# Fitting a minibinder to a PAS fold

How do you cover a surface where greasy methionine and valine side chains lie among glutamines, arginines and aspartates? Burying the first kind pays, while burying the second costs energy unless they find partners. That is the problem posed by our target, a PAS fold-containing protein from Cytophagales.

Here is the target: MEVNAQQQLLKLLPLFHRSPVAMARVDAQGFIHQLNPKAVQLMMPMVAHLGLSGDNLLDTLTGFLPSVGRAVTNFKPEFGMIIEQEPYRIRLMIDSTLIERQFSLTVEKISSDSLLIFFEDLTDLLTKVNLLHQRS

And here is our starting minibinder, 86 residues long: MAKIMKRLFKDLFEIFKKYGIKIGKDEEFIFQLPDDLFDELAEKIVILENPEKLSEEEEDKVIDEFLKDAKIFVEERVKEFKAKQQ

Modelled complex:
């Protein structure tokens, strides 16, 4: 029933919203249909740096990683994995501060007009790994 | 959701400029803000992600209310953050 389905979606929101992995669903051109807070967090400095409007995730990612745009454009099948957990490094200067982040990026085409984009900020994990090695 | 994000980023950046928030320097505050906003406005976000039961006029009204509430919420959080800085 429609009311029960909406109540179930509201109960699932914390799983999507509190995920440590940035997640988004976009159309074939990269315009955002869904995203979680982690995705907004990671997008914000990129959008500010590029001076983009922030309505298109592919344009944002491609502005730092042109190979992402090429991979999506060149992928001809109707569905499948376009990028699978590939590491990328992004460097940007905002307010005279160098921001450097390392990401694992996944892009999956799920239909002719829909992509799933997952990106995980590895920067904090790599910091924790370095601290553990220093203690050993 | 695209046009909502476009307007939201514009509003956020205007508030950041107004109160002197630096994305490169106030990183912890900046990263926490989307979590707090989505928690505060969760029900409107669900509606906007699934608008098929709304007329175009009803959807536009919810969008405007969401952006109004988001701007108020963010501005209050920014004021609190600035008040705590030494």
């Amino acid at each position: 029933m429609e009311v029960n389905a909406q109540q179930q979606l509201l109960k699932l929101l914390p799983l999507f919203h509190r995920s440590p992995v940035a997640m988004a669903r976009v159309d074939a051109q990269g315009f955002i249909h869904q995203l979680n807070p982690k995705a907004v967090q990671l997008m914000m400095p990129m959008v500010a740096h590029l001076g983009l409007s922030g309505d298109n995730l592919l344009d944002t990612l491609t502005g730092f990683l042109p190979s992402v745009g090429r991979a999506v454009t060149n992928f001809k099948p109707e569905f499948g994995m376009i990028i699978e957990q590939e590491p990328y490094r992004i460097r940007l200067m905002i307010d005279s501060t160098l921001i450097e982040r390392q990401f694992s990026l996944t892009v999956e085409k799920i239909s002719s007009d829909s992509l799933l984009i997952f990106f995980e900020d590895l920067t904090d994990l790599l910091t924790k790994v370095n601290l553990l090695h220093q203690r050993s | 959701m695209a046009k909502i994000m476009k307007r939201l980023f514009k509003d956020l950046f205007e508030i950041f400029k107004k109160y002197g928030i630096k994305i490169g320097k106030d990183e912890e505050f900046i990263f926490q803000l989307p979590d707090d906003l989505f928690d505060e406005l969760a029900e409107k976000i669900v509606i906007l992600e699934n608008p098929e039961k709304l007329s175009e006029e009803e959807e536009d009204k919810v969008i405007d209310e969401f952006l109004k509430d988001a701007k108020i919420f963010v501005e209050e959080r920014v004021k609190e953050f600035k008040a705590k800085q030494q």

Every structure and outcome here comes from computation, with nothing measured at the bench. We compare each variant with the working design, the best so far, and changes carry forward only when I say so. The residue being replaced is always the binder's.

## Along the edges

We begin with isoleucine in place of Met1, which rests on the target's Ile32, His33 and Leu35, and tryptophan in place of Ile45, which grazes target His17 from the second helix. Put simply, the pair makes this binder stick less tightly in the prediction. Trp45 reaches target His17 and Leu35, but Ile1 loses Leu35, perhaps for want of methionine's length.

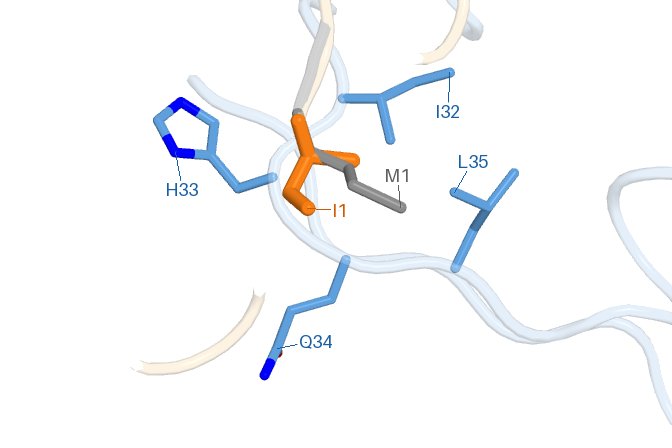
Isoleucine (orange) in place of Met1 (gray), with target Ile32, His33 and Leu35 (blue). Here and below, any dashes link polar atoms that lie close in one sampled model; only those that persist from model to model count as bonds in the text.

Next come glutamate in place of Gly24 and leucine in place of Lys25, loop residues that skim the target around Asp95 and Thr97. With these in the working design, predicted binding declines sharply. No reliable pose emerges, so we can only guess that the loop needs glycine's flexibility or that target Asp95 repels the glutamate.

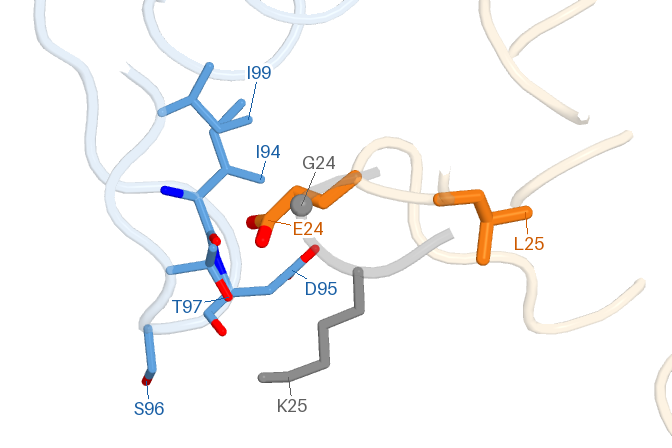
Glutamate in place of Gly24 and leucine in place of Lys25, overlaid on the earlier pose near target Ile94, Asp95 and Thr97.

## Around the target's Met44 and Pro37

Now take proline in place of Leu12 and arginine in place of Ile30. Leu12 brushes target Met44 from the first helix, and Ile30 leans on it from the second. For predicted binding, this is severely detrimental. The binder cannot be placed with confidence; proline may disrupt its helix, and arginine may bring charge into a greasy patch.

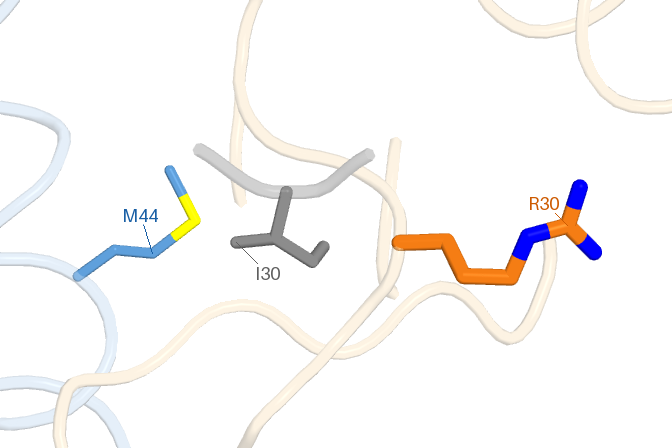
Arginine in place of Ile30, overlaid on the earlier pose beside target Met44.

Consider histidine in place of Phe13, which covers target Met44, Val47 and Ala48, with glycine in place of Glu43, just within reach of target Leu10. Introducing them lowers the predicted affinity. His13 keeps only Ala48, and Gly43 has no lasting contact. A polar ring probably suits this nonpolar patch less well.

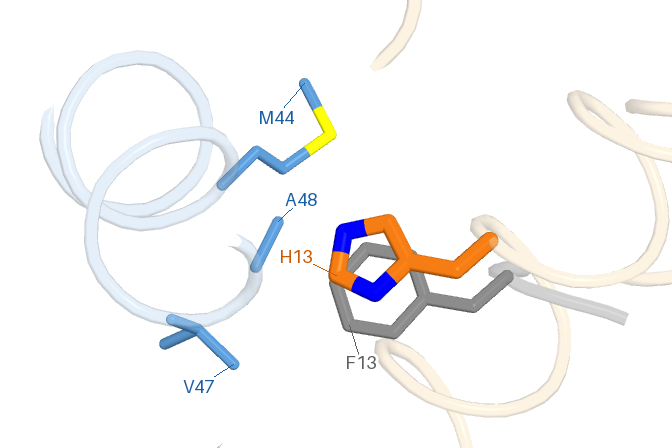
Histidine in place of Phe13, with target Met44, Val47 and Ala48.

In the second helix, we have tyrosine in place of Phe31, which contacts target Gln41, and serine in place of Phe38, which lies across target His17, Asn36, Pro37 and Val40. Against the working design, this likely ties on predicted binding, and we leave it behind. Tyr31 preserves the packing and backbone hydrogen bond with Gln41. Ser38 hydrogen-bonds to His17, possibly offsetting the loss of the ring.

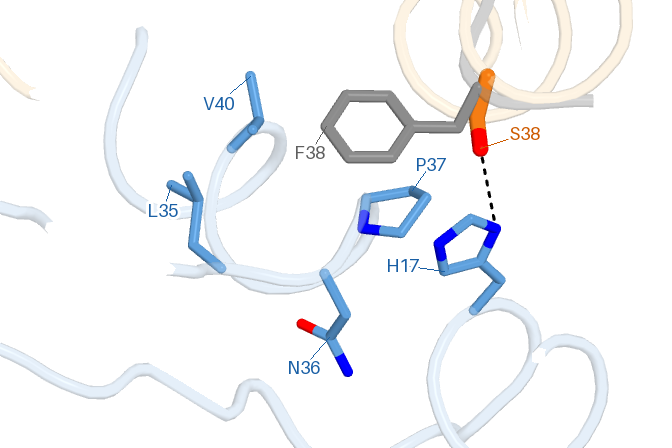
Serine in place of Phe38, with target His17, Pro37 and Val40.

What about glutamine in place of Phe13, on the target's Met44 patch, and leucine in place of Phe38, over target Pro37? This variant is predicted to be strongly affinity-lowering. There is no trustworthy pose to inspect, though removing both rings plausibly strips away too much packing.

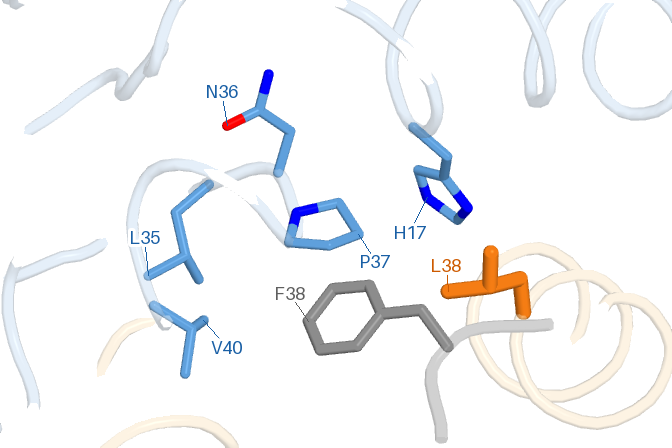
Leucine in place of Phe38, overlaid on the earlier pose near target His17, Pro37 and Val40.

## The connecting loop and second helix

Here we have threonine in place of Lys25, lightly touching target Asp95 and Thr97, and valine in place of Ile45, at the fringe of target His17. In short, the binder is expected to hold less tightly. Neither new residue keeps a steady contact, and binder Met1 slips off target Leu35. That also happens in the tied variant, so the contacts explain little.

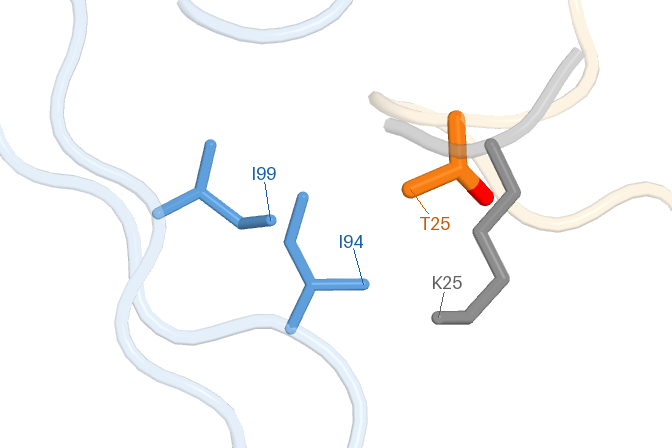
Threonine in place of Lys25, with the old binder overlaid on the new pose near target Ile94 and Ile99.

Next is phenylalanine in place of Ile30, against target Met44, with valine in place of Asp35, which hydrogen-bonds to target Gln41. When these go in, predicted binding improves, and this becomes the working design. Phe30 stays on Met44, Val35 settles against target Arg18 and Pro37, and binder Lys22 gains a salt bridge to target Asp95. More buried nonpolar surface may be the reason, but we cannot credit either change alone.

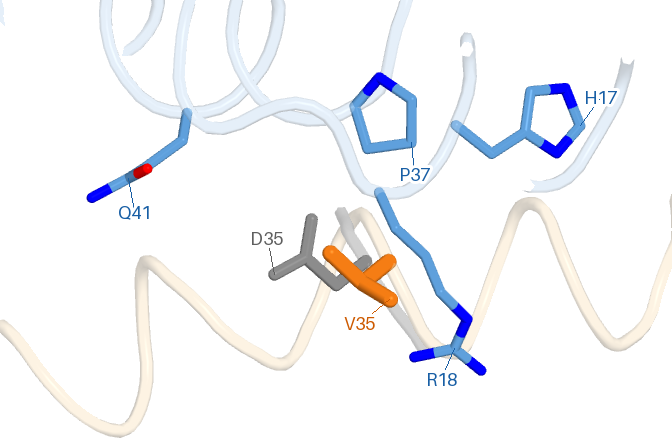
Valine in place of Asp35, with target Arg18, Pro37 and Gln41.

## The target's strands and neighbouring helix

Now consider tyrosine in place of Met1, on target Ile32 and His33, and serine in place of Glu49, on target Gln34. For modelled binding, the pair is highly detrimental. The pose becomes uncertain, conceivably because both changes disturb the hold on the same strand.

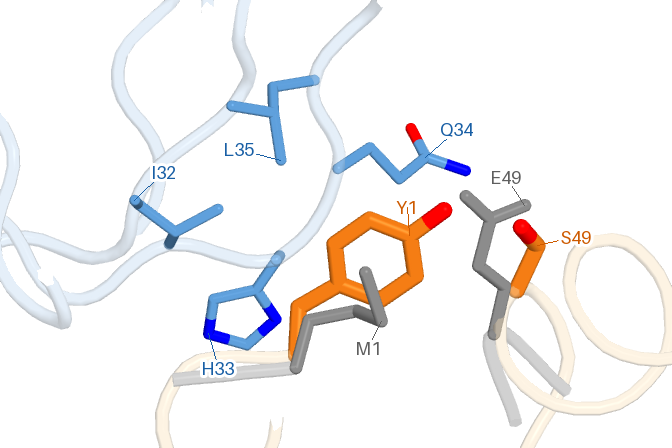
Tyrosine in place of Met1 and serine in place of Glu49, with target Ile32, His33 and Gln34.

Then comes alanine in place of Ile23, the loop residue on target Met44 and Pro45, with aspartate in place of Pro34, facing target Pro37, Val40 and Gln41. Introducing these greatly lowers the computed affinity. No dependable arrangement results. I suspect alanine leaves a gap while aspartate pushes charge against a largely nonpolar surface.

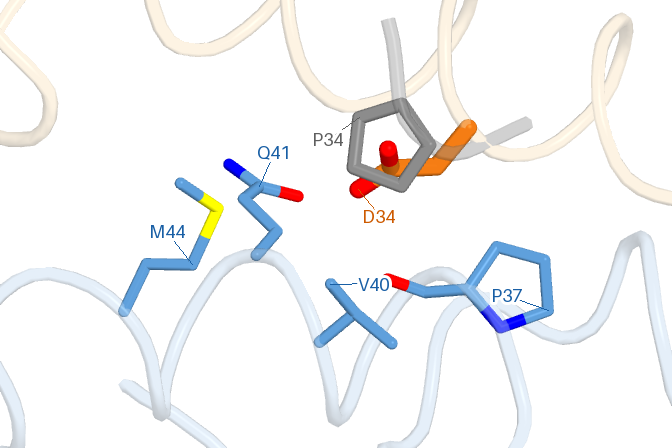
Aspartate in place of Pro34, with target Pro37, Val40, Gln41 and Met44.

Take methionine in place of Lys22, the partner of target Asp95, and leucine in place of Phe38, which spreads over target His17, Leu35, Asn36, Pro37 and Val40. Against the working design, this likely loses heavily on predicted binding. Met22 touches Asp95 without a salt bridge, and Leu38 reaches only Pro37. Either loss could contribute.

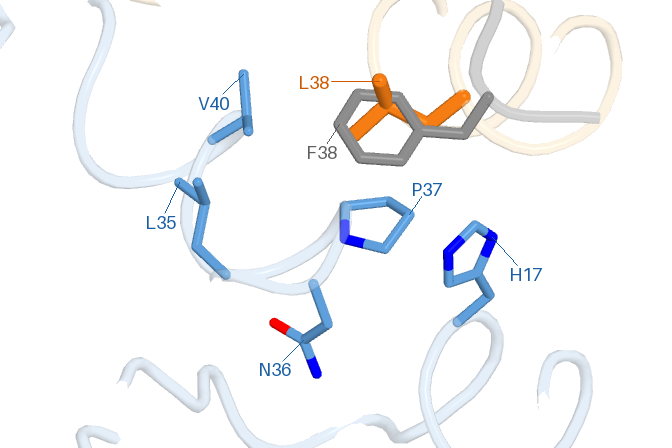
Leucine in place of Phe38, with target His17, Leu35, Pro37 and Val40.

Our next variant has leucine in place of Ala2, tucked against target Phe31 and Asp55, and phenylalanine in place of Asp39, which pairs with target Arg18. The prediction classes it as strongly affinity-lowering. Leu2 retains a backbone hydrogen bond with target Ile32 but trades Asp55 for His33, while Phe39 lies on target His17 and Arg18. Crowding at binder position 2 may matter, as may the lost salt bridges to target Arg18 and Asp95.

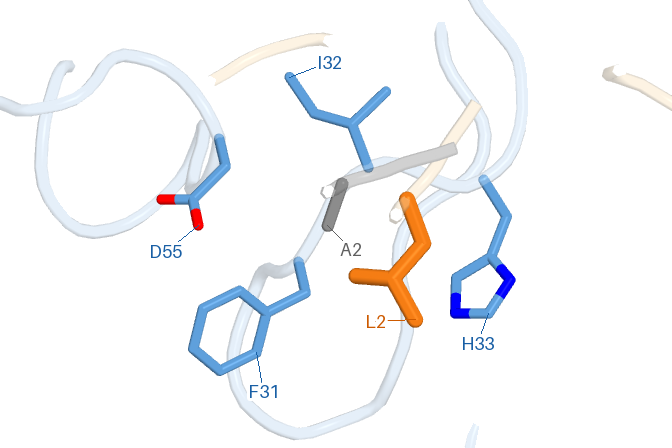
Leucine in place of Ala2, with target Phe31, Ile32, His33 and Asp55.

Now we try valine in place of Ile23, on target Met44 and Pro45, and asparagine in place of Glu49, on target Gln34. Put simply, the modelled binder sticks less tightly. Those contacts all survive, and Val23 even adds target Ala48, so they do not explain the result.

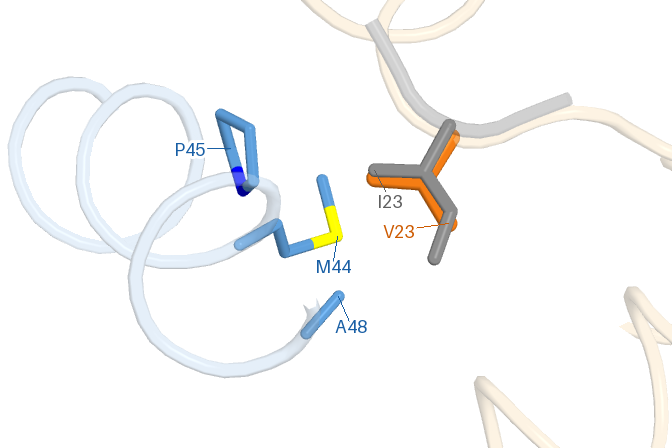
Valine in place of Ile23, with target Met44, Pro45 and Ala48.

Consider histidine in place of Met5, which meets target Ile32 and Leu35 from the first helix, and tryptophan in place of Glu27, salt-bridged to target Arg101 though close to target Asp124. With both introduced, predicted binding declines steeply. His5 keeps the same neighbours, Trp27 lies on target Pro45 and Ile99, and binder Ala2 loses its packing. Burying a polar ring and giving up the salt bridge could both be costly.

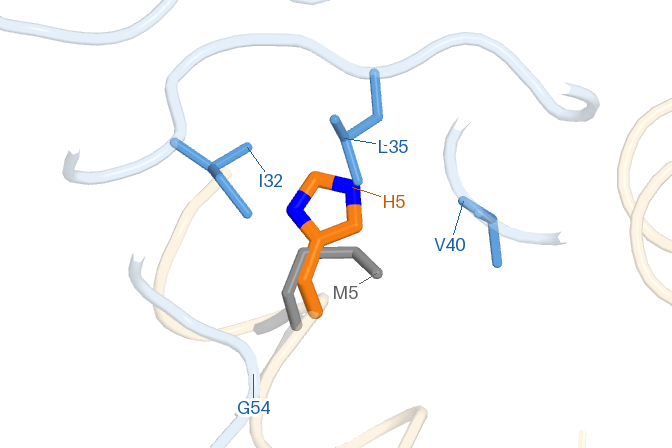
Histidine in place of Met5, with target Ile32 and Leu35.

Next we have asparagine in place of Phe16, on target Met44, and glutamine in place of Glu49, on target Gln34. For predicted binding, this is detrimental. Gln49 adds hydrogen bonds to target Gln34 and Leu35, but Asn16 has no stable partner, and binder Phe13 and Ile23 also leave Met44. Uncovering that methionine probably outweighs the new bonds.

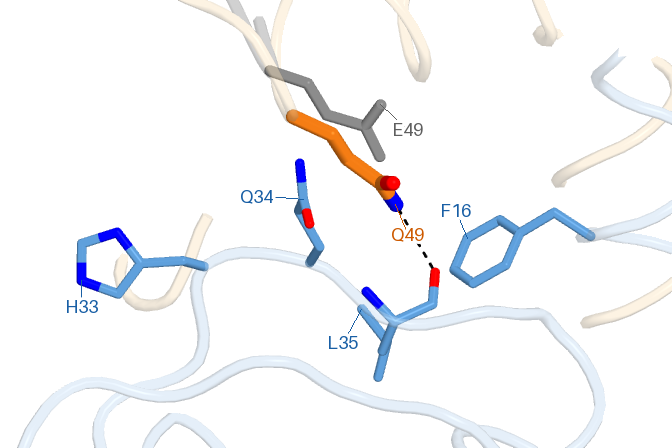
Glutamine in place of Glu49, with target Gln34 and Leu35.

## The face around the target's Pro37

Here is phenylalanine in place of Met5, on target Ile32 and Leu35, with phenylalanine in place of Pro34, on target Pro37, Val40 and Gln41. Introducing them raises the predicted affinity, and both join the working design. Each ring keeps those partners, and Phe34 also reaches target Met44. Fuller packing may help, as may removing a proline from the helix; the two changes are not separated.

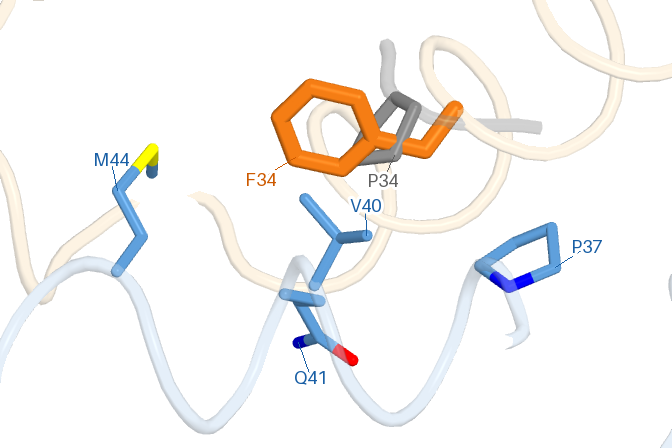
Phenylalanine in place of Pro34, with target Pro37, Val40, Gln41 and Met44.

Now take isoleucine in place of Phe30, on target Met44, and glutamine in place of Phe31, on target Pro37, Lys38 and Gln41. Against the working design, this likely loses on computed binding. Ile30 scarcely reaches Met44, and Gln31 keeps only Gln41, suggesting that the rings cover this helix better.

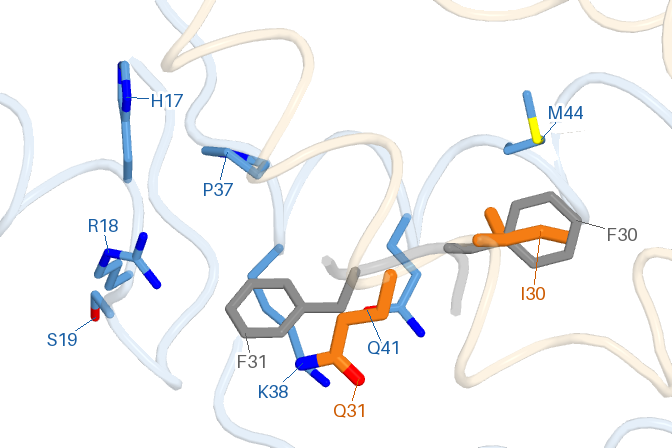
Glutamine in place of Phe31 and isoleucine in place of Phe30, with target Pro37, Lys38, Gln41 and Met44.

Then we have leucine in place of Phe38, over target His17, Asn36, Pro37 and Val40, and valine in place of Lys53, a loop residue on target Met1. This variant is predicted to be affinity-lowering. Leu38 retains His17 and Pro37, Val53 only grazes that methionine, and binder Val46 loses target Leu13. Thinner packing is a plausible cause.

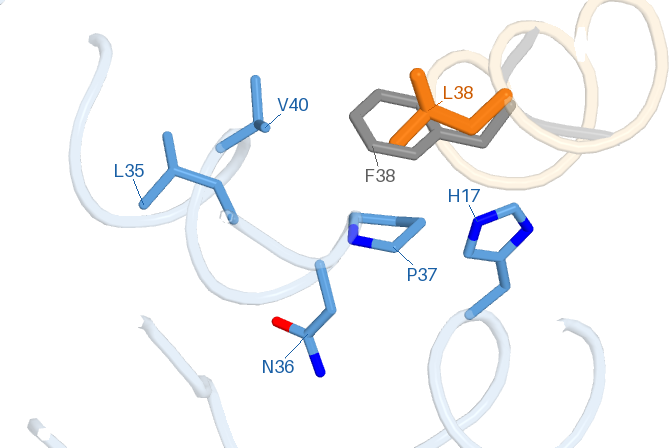
Leucine in place of Phe38, with target His17, Asn36, Pro37 and Val40.

## The whole interface

The best design carries Phe5, Phe30, Phe34 and Val35. It is predicted to bind far better than the start, with a confidently modelled interface.

Here is its sequence: MAKIFKRLFKDLFEIFKKYGIKIGKDEEFFFQLFVDLFDELAEKIVILENPEKLSEEEEDKVIDEFLKDAKIFVEERVKEFKAKQQ

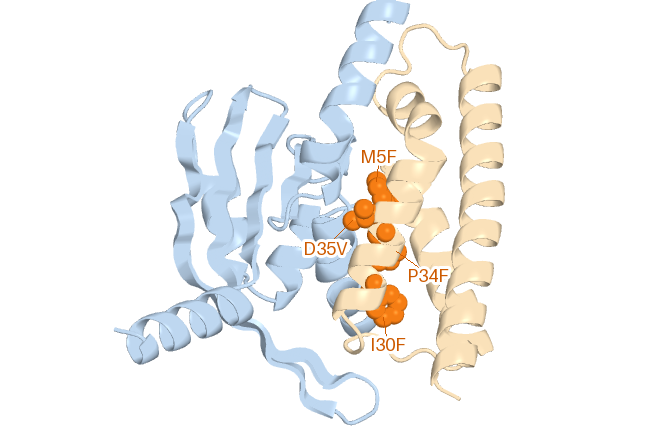
The final complex, with the target pale blue, the binder pale orange and side chains that differ from the start as orange spheres.

So what does this target want? Every change comes paired with another, so single positions remain inferences. The predictions favor a broad nonpolar cover for target Met44, supplied by binder Phe13, Phe16, Phe30, Phe34 and Ile23, along with the untested Phe9. They also favor binder Phe5 against target Ile32 and Leu35, and an aromatic at binder position 31 with Val35 near target Pro37.

At the rim, the favored design keeps a small Ala2, backbone-bonded to target Ile32, with binder Met1 and Glu49 along the same strand. Acids at binder positions 27 and 39 face target Arg101 and Arg18. Binder position 38 is less settled: phenylalanine stays, and every variant with leucine loses, yet one with a hydrogen-bonding serine ties.

The predictions argue against polar or charged side chains in the greasy centre, proline in the first helix, replacing the loop's Gly24 and Lys25, and trading salt bridges for bulk.